# Side-chain replacements in a minibinder against a PspA/IM30 family protein

The target is a PspA/IM30 family protein from a Xanthomonadales bacterium.

Target sequence: MAWWNDILHLLREEAAHHGGQLAGTEQLRQAQRVLERTTRELDDARARAEAARRRMRRAQQDLEALAAGSQGQPSYAERLTDLARALTHESELVATFDAHIERLSAVHDRLDAQLRQLQRDLDMVDTAVGAAATSRAADEHERERRPAPKRSGKTGFRQQRTQAVMDTLEDLPKRRKRDDAQ

Starting binder sequence: VRRLDRDRDERRERFLRFFEKLKRDAKAHIRSRGDDDSDEEEEEVDEVFAALARHVGYFILILP

All structures, and all judgments of how a replacement affects binding, come from computation rather than measurement.

## L52Q + Y58H

L52Q + Y58H is a far poorer predicted binder than the starting design, which remains the incumbent. In the binder's second helix, L52 rests against target A84 and L87, and Y58 against target A95. The variant cannot be placed reliably on the target, plausibly because both new side chains suit these nonpolar surfaces less well.

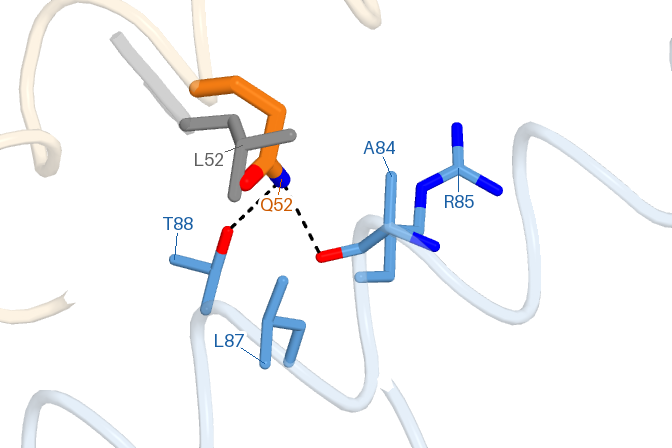
L52Q near target A84, R85, L87 and T88, with the old side chain gray, the new one orange and target residues blue. These views use one predicted model apiece and draw its polar contacts as dashes; the text follows the consensus of the predictions, so the two can differ.

## E44Q + L52Q

E44Q + L52Q is expected to hurt binding severely. Binder E44, in the second helix, forms a salt bridge with target R85 that neutral glutamine cannot reproduce, and position 52 again becomes polar. No dependable binding mode emerges, and either change could be responsible.

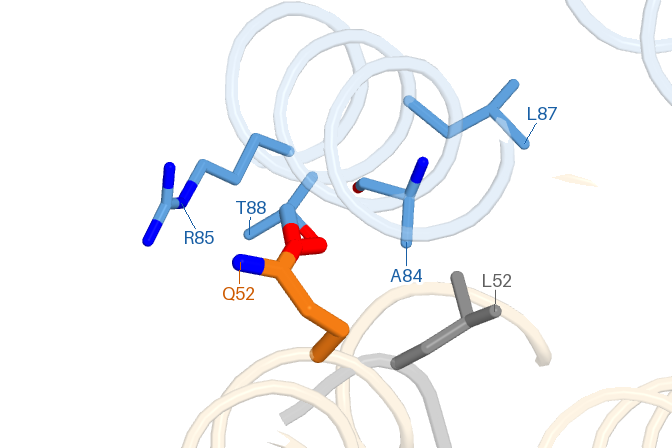
L52Q beside target A84, R85, L87 and T88.

## V48T + L52G

V48T + L52G is computed to be highly unfavorable. Binder V48 lies against target T81, A84 and R85, one helical turn from L52. Threonine adds a hydroxyl there, while glycine removes the leucine side chain and tends to destabilize helices. Either may explain the uncertain placement of the variant.

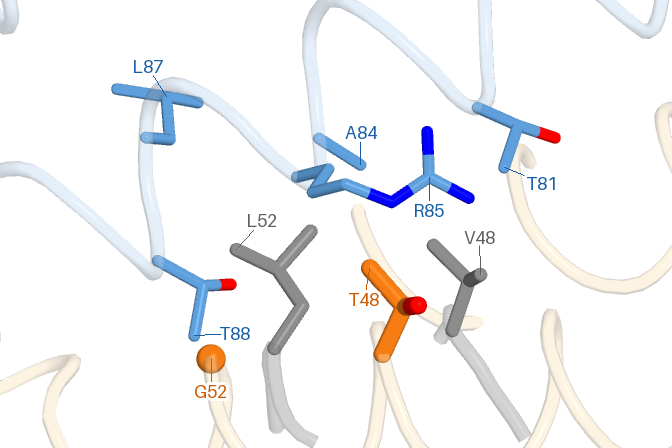
V48T + L52G with target T81, A84, R85, L87 and T88.

## A26I + I62F

A26I + I62F is expected to reduce affinity sharply. Binder A26, in the first helix, meets target A77, while I62, at the end of the second, contacts target R53, M56 and V94. Both replacements add bulk, so crowding is a possible cause, though there is no reliable model to confirm it.

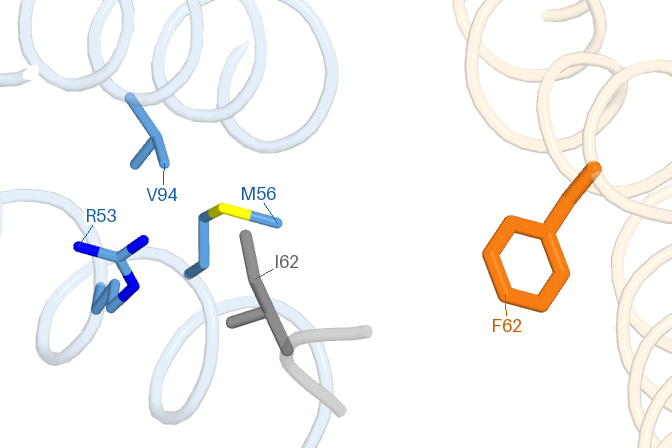
I62F overlaid on the incumbent's pose, near target R53, M56 and V94.

## F18H + L52N

F18H + L52N is a much poorer predicted binder. Binder F18, in the first helix, covers target L63, E64 and A67. Both replacements put polar groups where hydrophobic side chains packed, which may be why no well-defined complex is predicted.

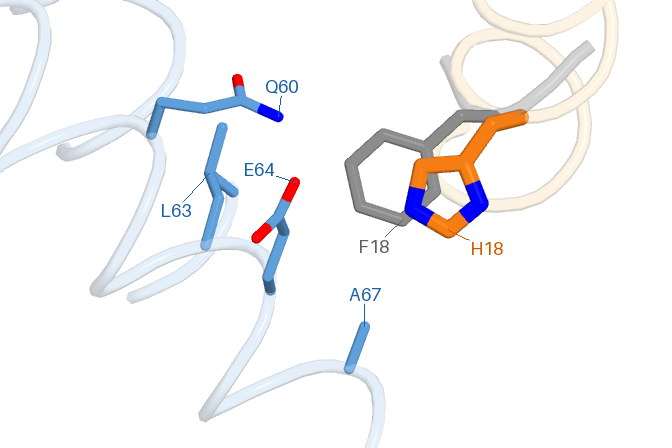
F18H overlaid on the incumbent's pose, near target Q60, L63, E64 and A67.

## H29N + H55Q

H29N + H55Q is expected to enhance affinity and becomes the incumbent. Binder H29, in the first helix, hydrogen-bonds to the backbone of target Q73. Asparagine keeps that bond and adds others to the backbone of target Q71 and A77, suggesting that a compact amide suits this loop and the adjoining helix.

In the binder's second helix, Q55 hydrogen-bonds to target S91, giving up histidine's bond to target E92 and its contact with target T88. Elsewhere, binder L22 gains contact with target L80, binder R33 bonds to the backbone of target P74, and the backbone of binder I62 bonds to target R57. The benefit cannot be assigned to either replacement alone.

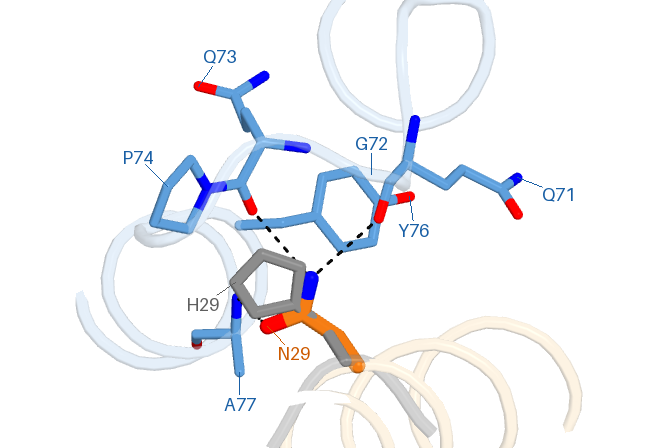
H29N beside target Q71, G72, Q73, P74, Y76 and A77.

## Q55R + L63F

Q55R + L63F is computed to be roughly neutral and is not carried forward. Binder R55 retains the hydrogen bond to target S91, adds one to its backbone and reaches target E92. In the binder's terminal loop, F63 covers target M56, R57 and Q60 as leucine did. The bond from binder I62 to target R57 disappears, perhaps offsetting any gain.

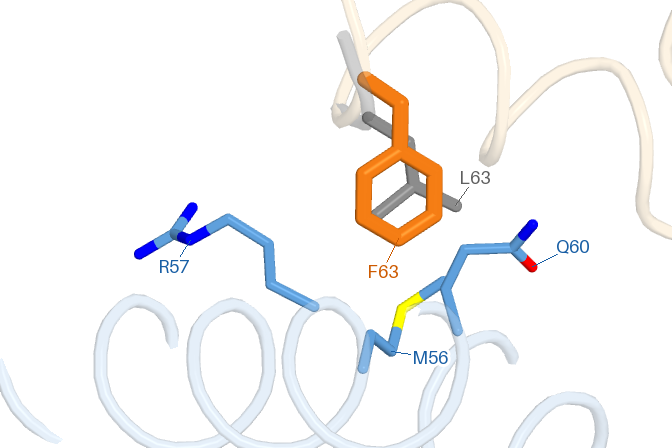
L63F against target M56, R57 and Q60.

## F18Y + V48A

F18Y + V48A leaves predicted binding about the same, and the incumbent stands. Binder Y18 only grazes target L63, E64 and A67, and A48 makes slight contact around target T81, A84 and R85. The E44 salt bridge is lost, as are the contacts of binder L22 with target A67 and binder I62 with target R57. The backbone of binder L52 gains a hydrogen bond to target T88, but the contacts do not readily explain why so much loosening is tolerated.

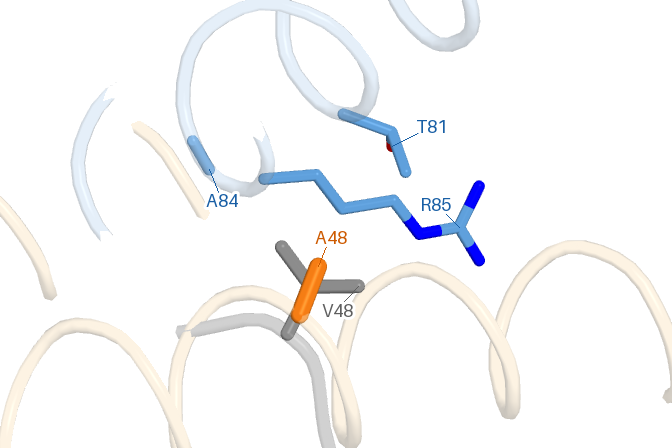
V48A beside target T81, A84 and R85.

## L22I + F49N

L22I + F49N is expected to hurt binding badly. Binder L22, in the first helix, fits against target L63, A67 and L80, and F49, in the second, against target A84. Isoleucine branches closer to the backbone, and asparagine replaces an aromatic ring with a small polar group. Disturbed hydrophobic packing could account for the lack of a credible complex.

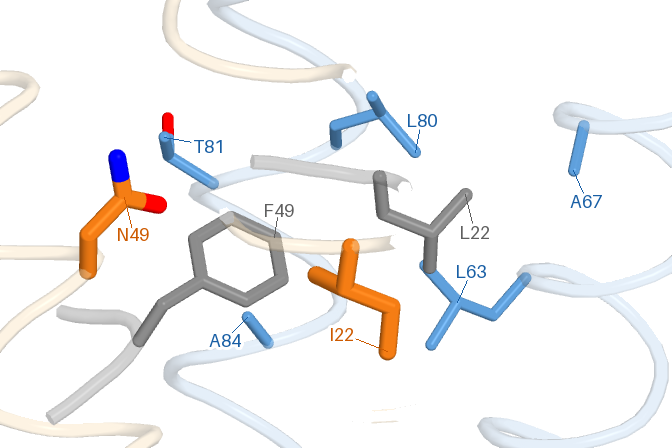
L22I + F49N overlaid on the incumbent's pose, near target L63, A67, L80, T81 and A84.

## L22Y + N29H

L22Y + N29H is computed to be strongly unfavorable, with no dependable binding mode. Tyrosine may be too large for binder L22's site against target L63, A67 and L80. Histidine removes the amide that bonds to the target backbone, but the starting design accommodated it, so suspicion falls more on L22Y.

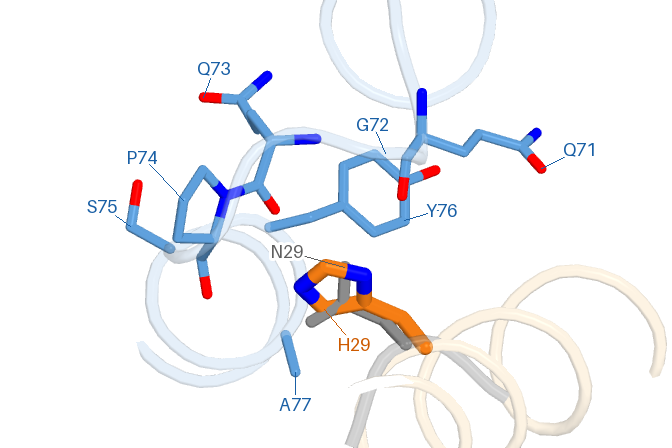
N29H overlaid on the incumbent's pose, near target Q71, Q73, Y76 and A77.

## F19Y + I62T

F19Y + I62T is a better predicted binder and takes over as the incumbent. Binder F19, in the first helix, has no consistent target contact, whereas tyrosine lies against target Q60 and hydrogen-bonds to it. The smaller T62 keeps contact with target R53 and M56 but loses target V94 and the backbone bond to target R57. Binder Q55 also gains contact with target T88. The added hydroxyl at position 19 is a plausible source of the gain, though its effect is not isolated.

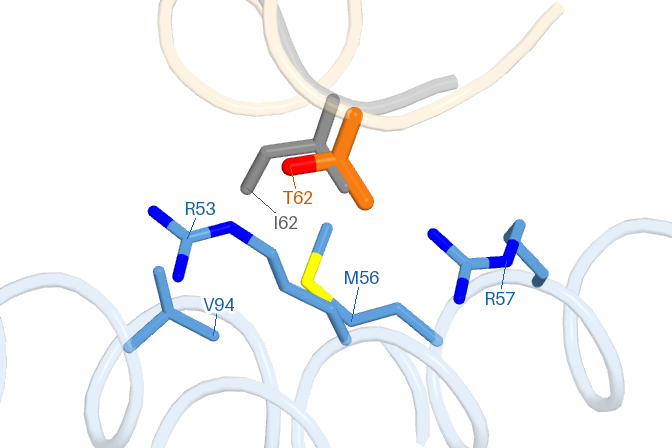
I62T with target R53, M56, R57 and V94.

## Y19F + L52F

Y19F + L52F is expected to reduce affinity greatly. Without the hydroxyl, binder position 19 loses target Q60 and only brushes target L63 and A84. Binder F52 keeps target L87 but loses target A84. Binder D25 and F49 gain contact with target Y76 and L80, respectively, while N29 loses its bond to target A77 and Q55 its contact with target T88. The larger ring at position 52 may shift the binder, compounding the loss of the Q60 bond.

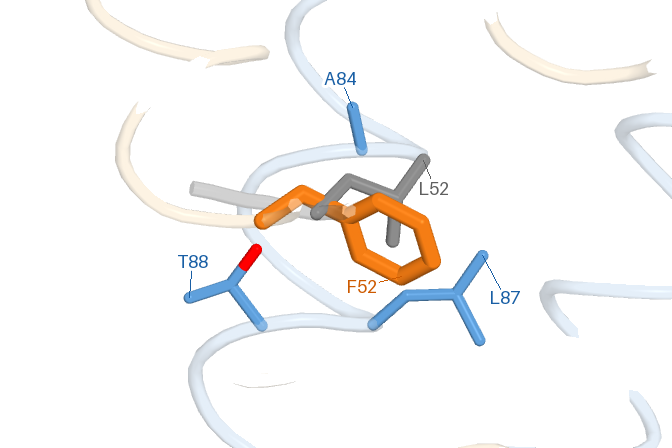
L52F beside target A84, L87 and T88.

## D25E + Y58R

D25E + Y58R is expected neither to help nor to hurt appreciably, and is not kept. In the incumbent, first-helix D25 scarcely reaches target Q71 and Y76, but the longer glutamate hydrogen-bonds to both. Binder R58 retains contact with target A95, adds target V94 and hydrogen-bonds to target S91. Binder L22 loses target A67. The new polar bonds may simply repay the cost of shedding water.

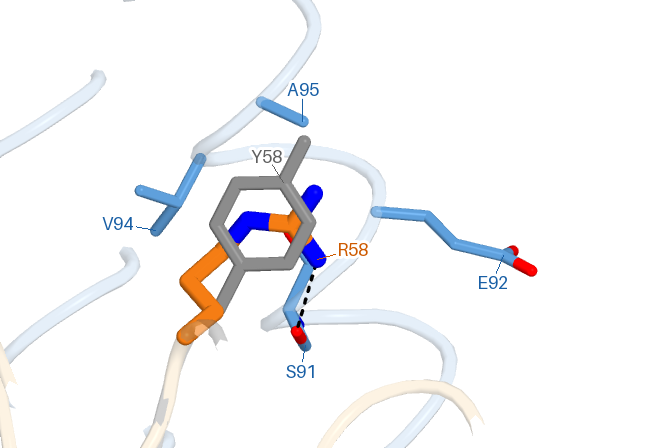
Y58R with target S91, E92, V94 and A95.

## D25F + L63K

D25F + L63K is a far poorer predicted binder, and its position on the target is unresolved. Phenylalanine brings a bulky ring to the binder site near target Q71 and Y76. Lysine replaces a leucine lying on target M56, R57 and Q60, where its positive charge might be repelled by the arginine.

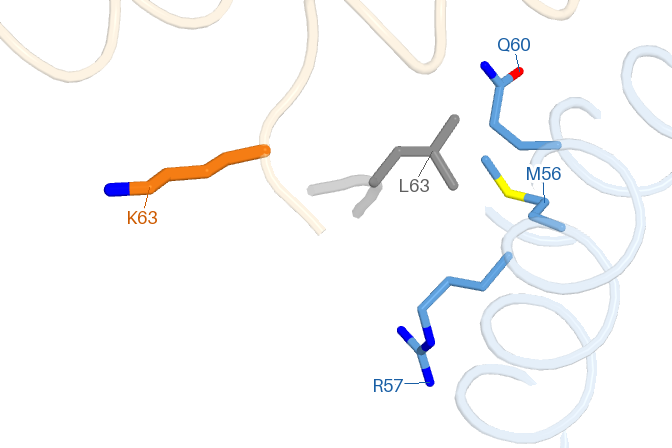
L63K overlaid on the incumbent's pose, near target M56, R57 and Q60.

## L22A + E44Y

L22A + E44Y is computed to be very unfavorable and yields no reliable complex. Alanine is probably too short to span target L63, A67 and L80, and tyrosine cannot form the salt bridge to target R85. Since F18Y + V48A tolerated losing that bridge, the lost packing or tyrosine's bulk may matter more.

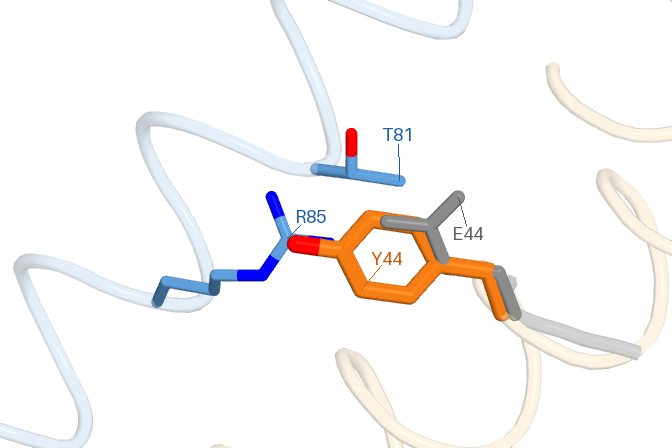
E44Y overlaid on the incumbent's pose, near target T81 and R85.

## A26K + E44K

A26K + E44K is expected to hurt binding substantially. One lysine puts a long, charged chain where binder A26 meets target A77, and the other reverses the charge facing target R85. Crowding and repulsion are both plausible, although the variant's placement is too uncertain to show either.

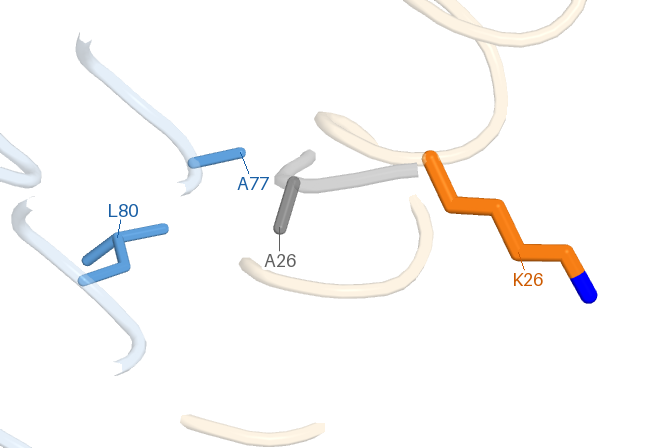
A26K overlaid on the incumbent's pose, near target A77 and L80.

## F18Y + Y58H

F18Y + Y58H is expected to reduce affinity markedly, with no convincing binding mode. Binder position 18 gains a hydroxyl beside target L63, E64 and A67, and position 58 presents a smaller, polar ring to target A95. F18Y was tolerated alongside V48A, whereas both variants containing Y58H fare badly. This points tentatively to histidine, although the partners and backgrounds differ.

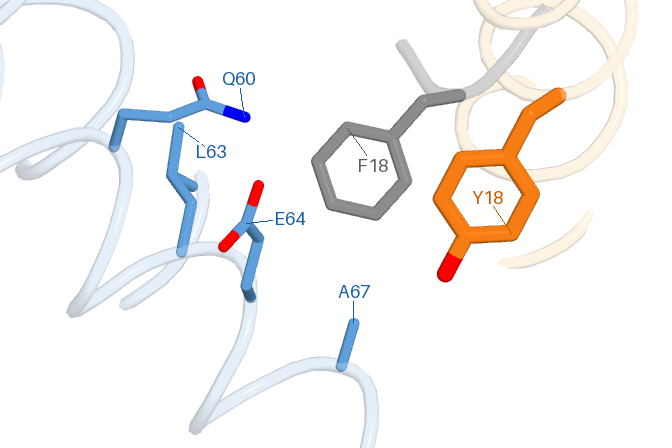
F18Y overlaid on the incumbent's pose, near target Q60, L63, E64 and A67.

## V48Q + F49L

V48Q + F49L is a much poorer predicted binder and cannot be positioned with confidence. Glutamine puts a longer, polar chain against target T81, A84 and R85, while leucine shrinks the neighboring side chain that meets target A84. Either could upset the fit of the binder's second helix.

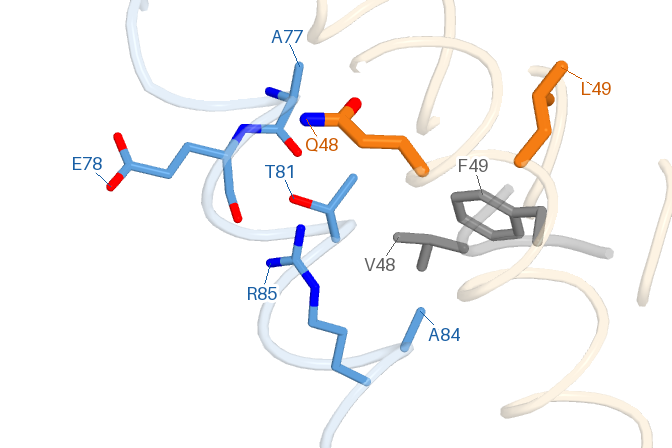
V48Q + F49L overlaid on the incumbent's pose, near target A77, E78, T81, A84 and R85.

## Final design

The best design carries F19Y + H29N + H55Q + I62T. It is a far better predicted binder than the starting design, and its interface is modelled with confidence.

Final binder sequence: VRRLDRDRDERRERFLRFYEKLKRDAKANIRSRGDDDSDEEEEEVDEVFAALARQVGYFILTLP

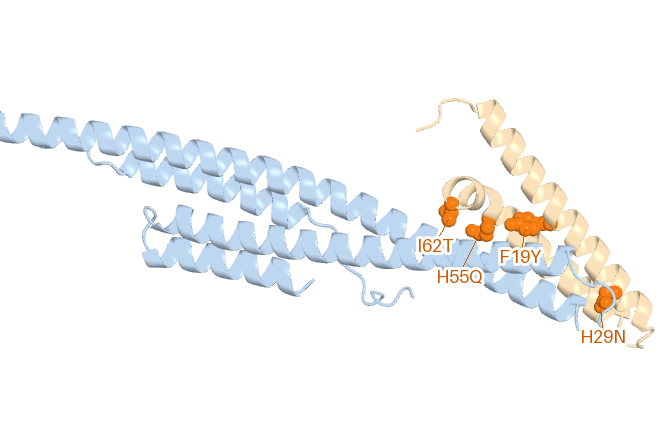
The final complex, with the target pale blue, the binder pale orange and side chains that differ from the start as orange spheres.

## What the predictions favor

Because the replacements come in pairs, preferences at single positions are inferences. The predictions favor a closely fitted hydrophobic center, with binder F18 and L22 against target L63 and A67, and binder V48, F49 and L52 around target A84. Leucine appears to suit positions 22 and 52, since every variant altering either is a much poorer predicted binder. Binder A26 seems best kept small against target A77, while F59 and L63 provide nonpolar cover for target M56.

Around this center, the predictions favor neutral hydrogen-bonding side chains: binder Y19 for target Q60, N29 for the backbone of target Q71, Q73 and A77, and Q55 for target S91. Threonine is suitable at binder position 62, and E44 complements target R85, though that bridge appears dispensable in one variant.

The changes to avoid are polar replacements in the hydrophobic center, added bulk at binder positions 22, 26, 52 and 62, lysine facing target R57 or R85, and probably histidine at binder position 58. Additional hydrogen bonds alone do not guarantee a better predicted binder.